# Mutating a nanobody against a bacteriocin immunity protein

The surface this nanobody covered was a helical patch on a bacteriocin immunity protein from Companilactobacillus sp., where leucines, alanines and a tyrosine sat among polar and acidic side chains.

Target sequence (possibly a single domain of the protein): MNDNNQEINQLLDLLGQTYSDPQVQRNPSLKNLLQTVAADLEQSKDIELIINKYFKSLSLADSLSQSSTLNKLIVTLKNHSS

Starting nanobody, 125 residues: EVQLVESGGGLVQPGGSLRLSCAASGFRFGRSTMAWFRQAPGKEREGVSGINLRDGTTYYADSVKGRFTISSDNAKNTVYLQMNSLRPEDTAVYYCARFQFAYGSGLLESDYDYWGKGTLVTVSS

The two are predicted to dock like this:
């Protein structure tokens, strides 16, 4: 429970860092996706749900972008599932 | 649950002052951006002032620069709007709003996802 809250906060921090990336800011669809993911994580507090709902969309966006922060987000989500 | 509760509205004479407060809970206050918007009857809601709570950056609409000051007390999760030299055209319902990210979005209304119920400010003789 307490470890999950720490991990949720770390993910929310990483989502914020990704949102602030200039490459992300130029991409309205990616901005909207990150806002949606962060809002859902804030409300549900359920990282597995976030992965189930959004990982494929985030992974596709990562493959199309040059954002190192988005890539770090994807790696972090992969490591949570392991 | 995100909650935003405005207070401090009221009736004031032109040239007077009011201080609005927005008590916030249910989110990471210091990792967000908060703003005040206002809506006069029959008009579109407009941005008034905002603050990036991570780094303290502030934003002001041209119509209020020099008269209004936004500030925060992060220990109390509260944002304030000090309104000086009030004019009849400042009459509106003032809304506190939250943007989940601490990013310099300024006063773009569509970024703000949680809104208070508003507090009425009336500037009249």
């Amino acid at each position: 429970m307490n470890d999950n809250n720490q991990e949720i906060n770390q993910l929310l921090d990483l989502l914020g860092q990704t949102y602030s990336d200039p490459q992300v800011q130029r991409n309205p669809s990616l901005k909207n996706l990150l806002q949606t993911v962060a809002a859902d994580l804030e409300q549900s507090k359920d990282i597995e749900l976030i992965i189930n709902k959004y990982f494929k969309s985030l992974s596709l966006a990562d493959s199309l972008s040059q954002s190192s922060t988005l890539n770090k987000l994807i790696v972090t989500l992969k490591n949570h599932s392991s | 649950e995100v909650q935003l509760v405005e207070s401090g509205g009221g009736l004031v004479q032109p040239g007077g002052s009011l201080r609005l407060s927005c008590a916030a809970s249910g989110f990471r206050f210091g990792r967000s951006t908060m703003a005040w918007f206002r809506q006069a009857p029959g008009k579109e809601r407009e941005g008034v002032s905002g603050i990036n709570l991570r780094d303290g950056t502030t934003y002001y609409a041209d119509s209020v620069k020099g008269r209004f000051t936004i500030s925060s007390d992060n220990a109390k999760n509260t944002v304030y709007l000090q309104m000086n030299s009030l004019r009849p055209e400042d009459t509106a319902v003032y809304y506190c709003a939250r943007f989940q990210f601490a990013y310099g979005s300024g006063l773009l209304e569509s970024d703000y996802d949680y809104w208070g119920k508003g507090t009425l400010v009336t500037v009249s003789s």

Residue numbers run sequentially along each chain and do not follow an antibody scheme. All structures and binding outcomes here were computed, and none was measured. A script chose the mutations, and each mutant was built on and compared with the parent sequence, meaning the best design up to that point.

## 1. Arg28→Thr

Arg28, in the binder's CDR1 loop, lay against the target's Leu12 and formed a salt bridge with its Asp13. The predicted effect of Arg28→Thr was unfavorable for binding. The mutant could not be placed reliably on the target. Threonine is short and uncharged, so it probably could replace neither the ion pair nor the long stem resting on the leucine.

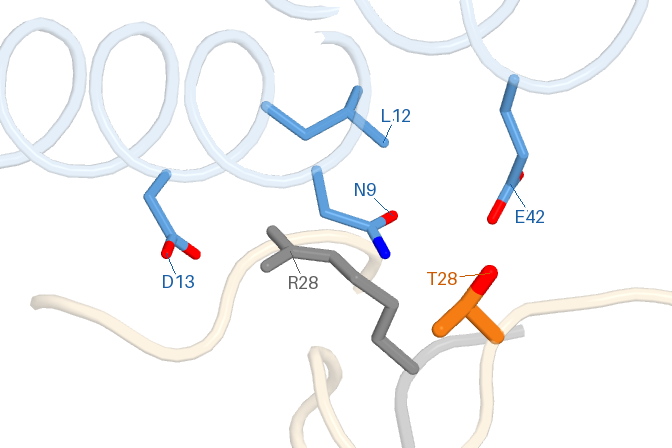
Arg28→Thr near the target's Leu12 and Asp13, with the old side chain in gray, the new one in orange and target residues in blue. These views use one predicted model apiece and draw its polar contacts as dashes; the text counts only contacts that most of the models share.

## 2. Arg98→Tyr

In CDR3, the binder's Arg98 made a salt bridge with the target's Glu42. The Arg98→Tyr mutant seemed, in the predictions, to bind far less strongly than the parent sequence. No trustworthy binding geometry emerged. Tyrosine can donate a hydrogen bond, but it lacks the positive charge that likely made arginine a good partner for the glutamate.

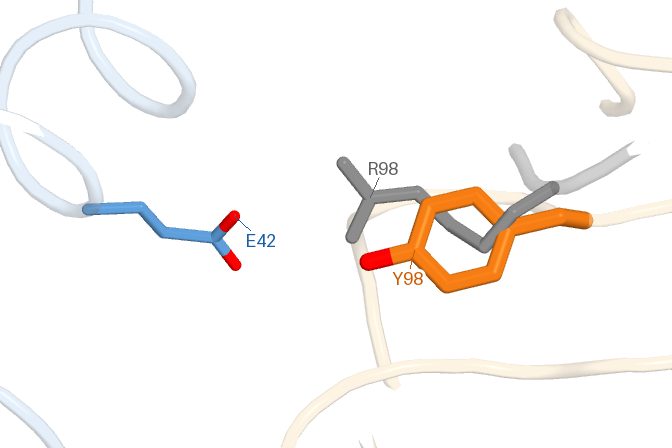
Arg98→Tyr beside the target's Glu42.

## 3. Arg28→Lys + Phe101→Leu

The binder's Arg28 touched target residues Leu12 and Asp13, while Phe101 in CDR3 nestled among the target's Leu15, Gly16, Tyr19, Leu34, Gln35 and Ala38. Compared with the parent sequence, the pair produced much looser predicted binding, and the mutant's position was uncertain. Lysine kept the charge, and leucine may have underfilled a hollow suited to a flat ring, but the two effects could not be separated.

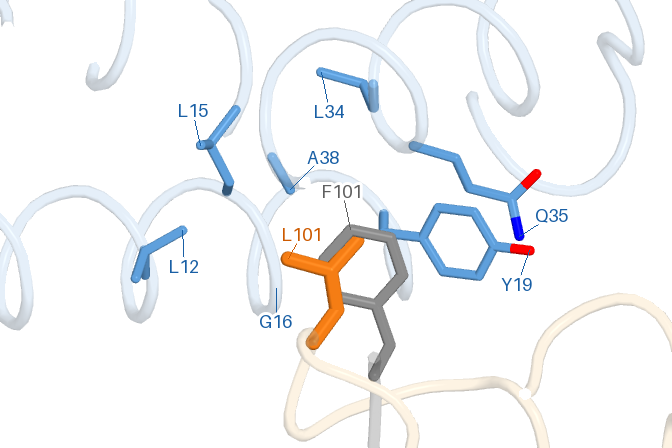
Phe101→Leu among the target's Leu15, Gly16, Tyr19, Leu34, Gln35 and Ala38.

## 4. Gly30→Arg

Gly30, in the binder's CDR1, had no persistent contact with the target. The computed effect of Gly30→Arg was about neutral for binding. The arginine found no lasting partner either, suggesting that extra positive charge did little without an acid in reach. The parent sequence was kept.

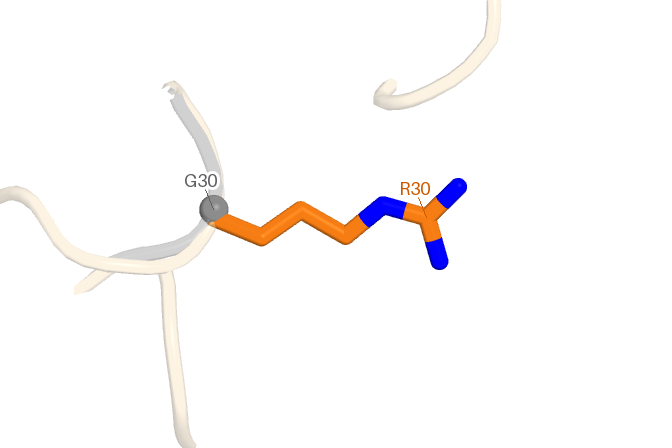
Gly30→Arg, with no target residue close enough to be drawn.

## 5. Tyr103→Leu

The binder's Tyr103, in CDR3, rested against target residues Tyr19, Ser20 and Gln25 and hydrogen-bonded to that glutamine. The Tyr103→Leu mutant was predicted to bind less strongly than the parent sequence. Its placement was too doubtful to read contacts from. Leucine has neither a broad ring nor a hydroxyl, and this partly polar spot may have favored both.

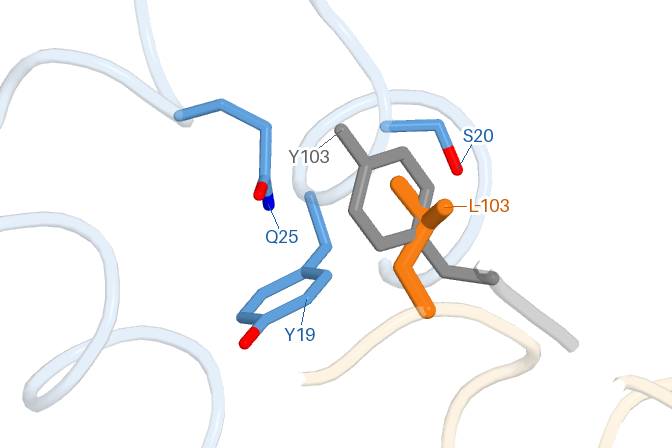
Tyr103→Leu near the target's Tyr19, Ser20 and Gln25.

## 6. Arg31→Lys + Thr58→Ala

Arg31 in the binder's CDR1 formed a salt bridge with the target's Asp13, whereas Thr58 in CDR2 made no regular contact. Together, the mutations produced tighter predicted binding, and this mutant became the parent sequence.

Lys31 kept the salt bridge, Ala58 stayed out of the interface, and the binder's Tyr103 lost its hydrogen bond to the target's Gln25. These contacts did not explain the gain, and neither mutation could be credited alone.

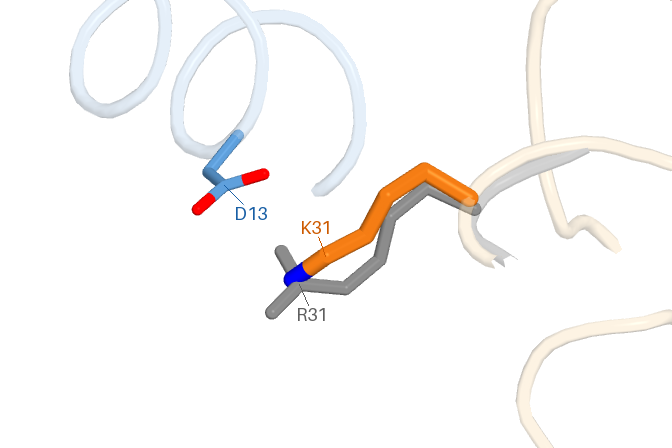
Arg31→Lys beside the target's Asp13.

## 7. Arg28→Thr

In the new parent sequence, with Lys31 and Ala58 carried forward, the binder's Arg28 still met the target's Leu12 and Asp13. This time the predicted effect of Arg28→Thr was strongly unfavorable, again without a dependable model of the complex. Although Lys31 offered the same aspartate a positive charge, it apparently could not cover for the missing arginine.

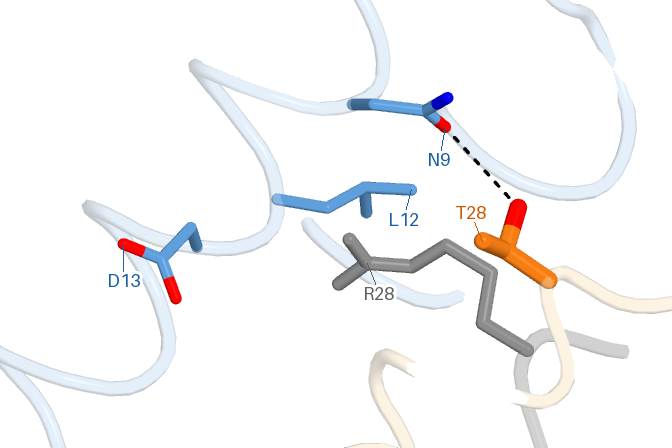
Arg28→Thr near the target's Asn9, Leu12 and Asp13.

## 8. Arg28→Leu + Tyr103→Asn

These mutations sat in different binder loops, with Arg28 against the target's Leu12 and Asp13, and Tyr103 against its Tyr19, Ser20 and Gln25. The mutant was expected to bind far less strongly than the parent sequence, and it settled into no convincing orientation. Both positions had already fared poorly when changed singly, so losing the charge and losing the ring may each have contributed.

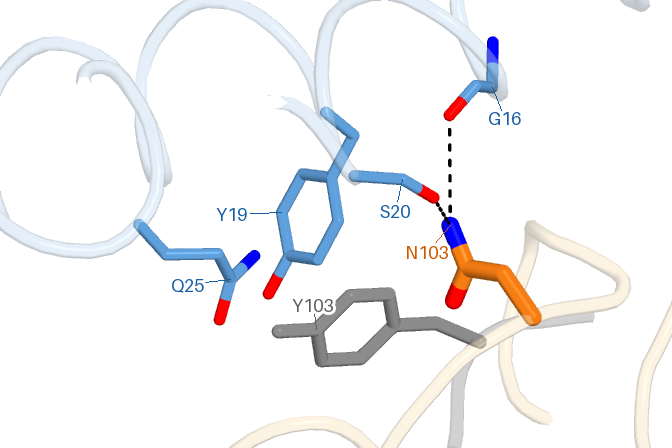
Tyr103→Asn near the target's Gly16, Tyr19, Ser20 and Gln25.

## 9. Arg98→Asp

This mutation reversed the charge of the binder's Arg98, the salt-bridge partner of the target's Glu42. Relative to the parent sequence, it gave much looser computed binding. The complex could not be modelled with confidence. As with tyrosine, the ion pair was no longer possible, and aspartate would probably also have repelled the glutamate.

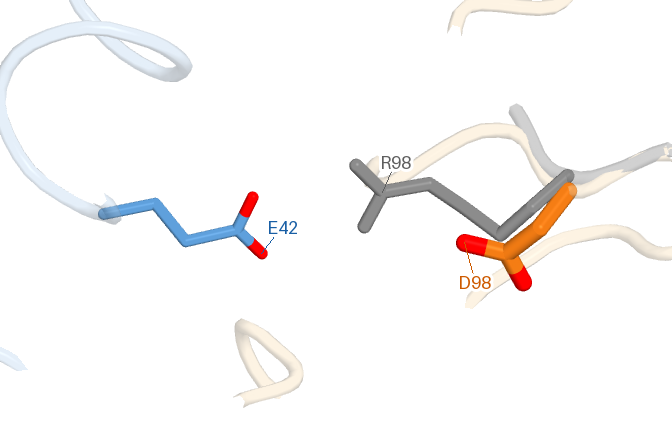
Arg98→Asp near the target's Glu42, with the mutant laid onto the earlier design's pose.

## 10. Arg28→Leu + Phe99→Leu

The binder's Arg28 engaged the target's Leu12 and Asp13, and Phe99 in CDR3 now leaned on its Tyr19 and Gln35. The predicted effect was strongly unfavorable for binding, leaving the nanobody's placement unresolved. Leucines preserved hydrophobic character but gave up a charge and an aromatic ring. Losing Arg28 might have been enough by itself, so the result said little about position 99.

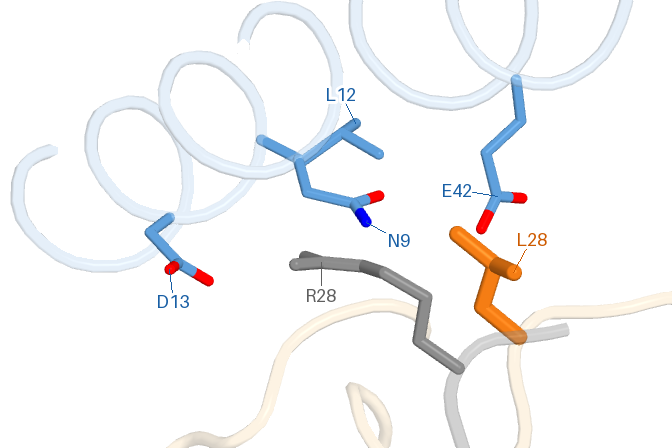
Arg28→Leu near the target's Asn9, Leu12, Asp13 and Glu42.

## 11. Phe27→Tyr + Tyr114→Glu

Phe27 in the binder's CDR1 only grazed the target's Glu42, and Tyr114 in CDR3 hydrogen-bonded to the target's Gln43. This mutant appeared, by computation, to bind far less strongly than the parent sequence. No reliable arrangement was found. A new glutamate near the target's Glu42 may have been repelled, though the hydroxyl added at position 27 could also have interfered.

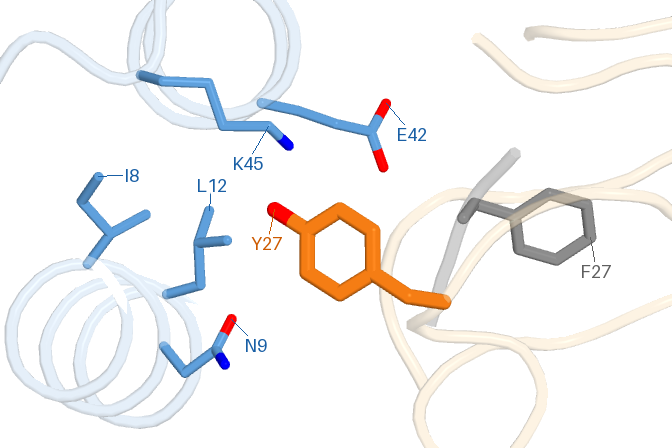
Phe27→Tyr near the target's Leu12, Glu42 and Lys45, with the mutant laid onto the earlier design's pose.

## 12. Phe99→Trp

The ring of the binder's Phe99 lay against the target's Tyr19 and Gln35. Enlarging it to tryptophan produced much looser predicted binding than the parent sequence showed. The model gave no clear answer on where the mutant sat. Aromatic character alone was apparently insufficient, perhaps because the bulkier double ring did not fit the space.

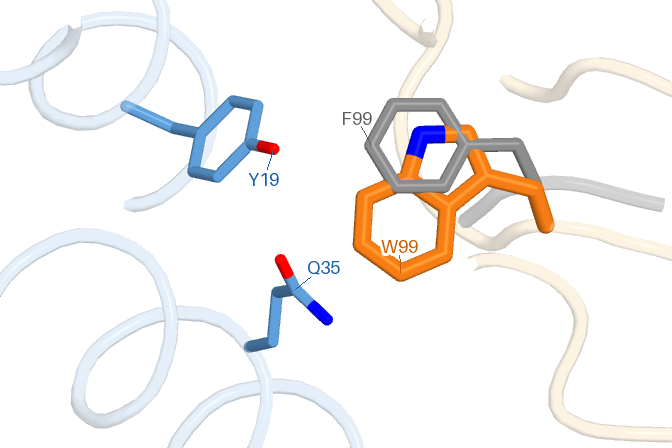
Phe99→Trp beside the target's Tyr19 and Gln35.

## 13. Arg28→Phe + Phe99→Leu

Here the binder's Arg28, next to the target's Leu12 and Asp13, changed along with Phe99, next to its Tyr19 and Gln35. The computed effect was strongly unfavorable for binding, with no well-defined complex. Phenylalanine might cover a leucine but cannot form a salt bridge with an aspartate. The smaller side chain at position 99 may have added to the loss.

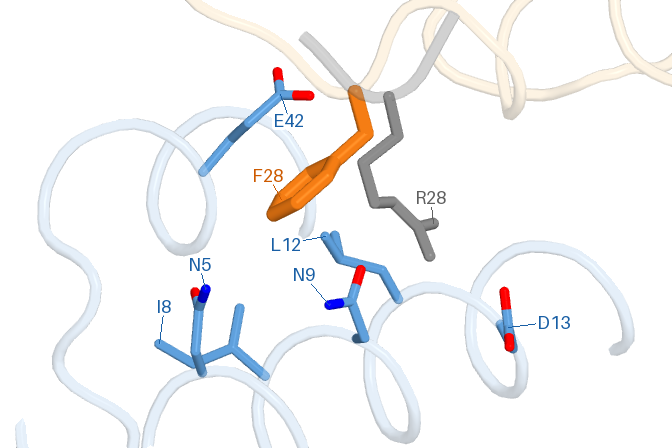
Arg28→Phe near the target's Ile8, Asn9, Leu12 and Asp13.

## 14. Gln100→Ile

Gln100, in the binder's CDR3, hydrogen-bonded to the backbone of the target's Ala38 and Ala39 and rested against Ala38. The Gln100→Ile mutant was predicted to bind far more strongly than the parent sequence, and it took over that role.

Ile100 pressed against the target's Ala38 and Glu42, and the binder's Asp111 gained a backbone hydrogen bond to the target's Gln35. A branched hydrophobic side chain probably suited the alanine's methyl group and the glutamate's carbon stem, and it may have helped seat the loop. The old hydrogen bonds could have been worth little, since polar groups must give up water to form them.

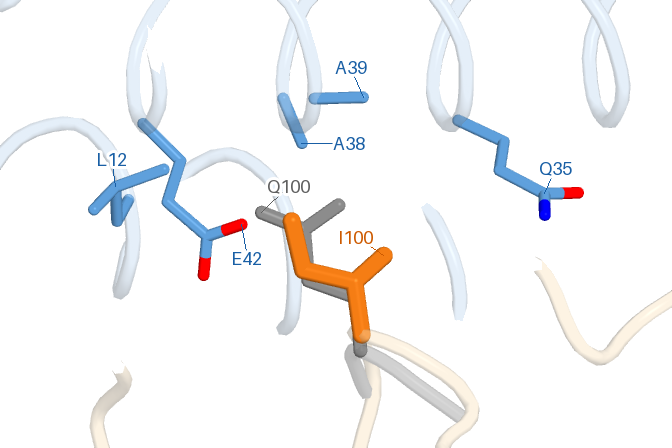
Gln100→Ile near the target's Gln35, Ala38, Ala39 and Glu42.

## 15. Arg98→Lys + Tyr114→Gly

With Ile100 carried forward, the binder's Arg98 still paired with the target's Glu42, which Tyr114 now just brushed. Compared with this parent sequence, the double mutant gave much looser predicted binding.

Lys98 retained the salt bridge, but Gly114 had no stable contact. The binder's Asp113 came close to the like-charged Glu42, and Phe101 lost touch with the target's Gln35. Either the shorter lysine or the flexible glycine might have let CDR3 shift, so keeping the ion pair was no guarantee.

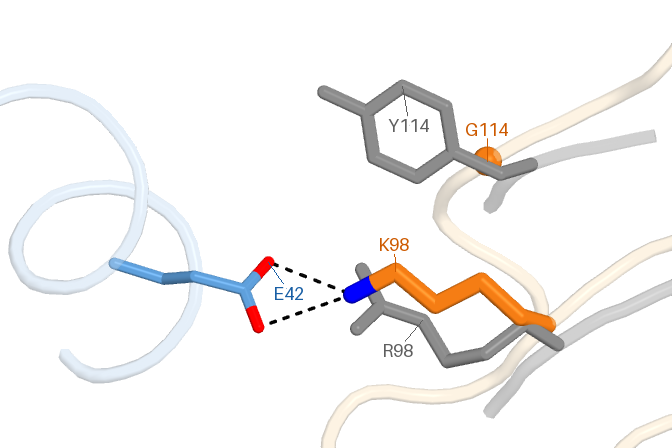
Arg98→Lys + Tyr114→Gly near the target's Glu42.

## 16. Asp113→Pro + Tyr114→Leu

These neighbors in the binder's CDR3 made only glancing contacts, Asp113 with the target's Ala39 and Tyr114 with its Glu42. The predicted effect of the pair was strongly unfavorable for binding.

Pro113 skimmed the target's Gln35, Leu114 held no consistent contact, and the backbone hydrogen bond from the binder's Asp111 to Gln35 disappeared. The rigid proline or the loss of the tyrosine ring may have reshaped the loop's base.

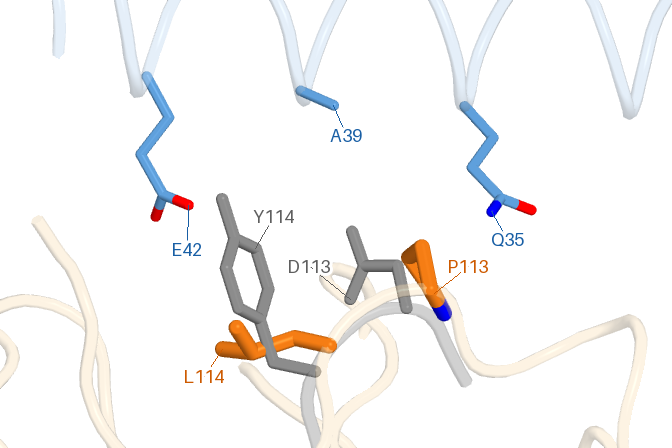
Asp113→Pro + Tyr114→Leu near the target's Gln35, Ala39 and Glu42.

## 17. Arg28→Pro + Phe99→Arg

The binder's Arg28 lay across the target's Leu12 and Asp13, and Phe99 met its Tyr19 and Gln35. The mutant was computed to bind far less strongly than the parent sequence, and its orientation remained in doubt. Proline removed a charge and constrained the backbone, while arginine put a charge where a nonpolar ring had been. Either could have caused the drop.

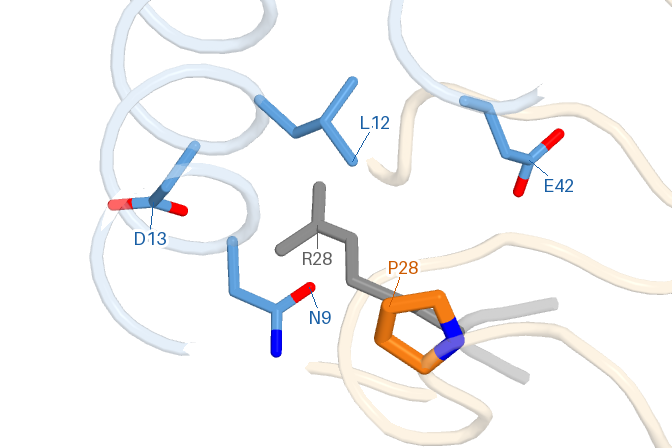
Arg28→Pro near the target's Asn9, Leu12, Asp13 and Glu42.

## What this target wants from a binder

The best design overall was mutant 14, carrying Arg31→Lys + Thr58→Ala + Gln100→Ile. It was predicted to bind far better than the starting nanobody, with a confidently modelled interface in which the binder's Tyr103 again hydrogen-bonded to the target's Gln25.

Final sequence: EVQLVESGGGLVQPGGSLRLSCAASGFRFGKSTMAWFRQAPGKEREGVSGINLRDGTAYYADSVKGRFTISSDNAKNTVYLQMNSLRPEDTAVYYCARFIFAYGSGLLESDYDYWGKGTLVTVSS

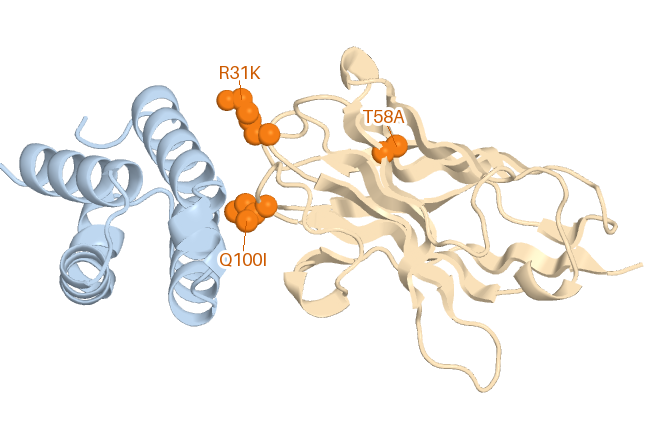
The whole final complex, with the target in pale blue, the binder in pale orange and side chains that differ from the start as orange spheres.

The predictions favored a hydrophobic CDR3 core flanked by positive charges. In that core, the binder's Phe101 occupied the hollow around the target's Leu15, Tyr19, Leu34 and Ala38, although it was never mutated alone. Phenylalanine was preferred at binder position 99 and tyrosine at 103, both against the target's Tyr19. The clearest gain came from isoleucine at position 100, against the target's Ala38 and Glu42.

Around the core, the models favored the binder's Arg28 and Lys31 facing the target's Asp13, and Arg98 facing its Glu42. Arg31 made the same salt bridge as Lys31, while an arginine without a partner at position 30 added nothing evident.

The predictions argued against removing the charge at binder positions 28 or 98, enlarging Phe99, or trading away the ring of Tyr103. They also counseled care with acids near the target's Glu42 and with the binder's Tyr114: despite its modest contacts, every mutant that replaced it fared far worse, though always alongside another mutation.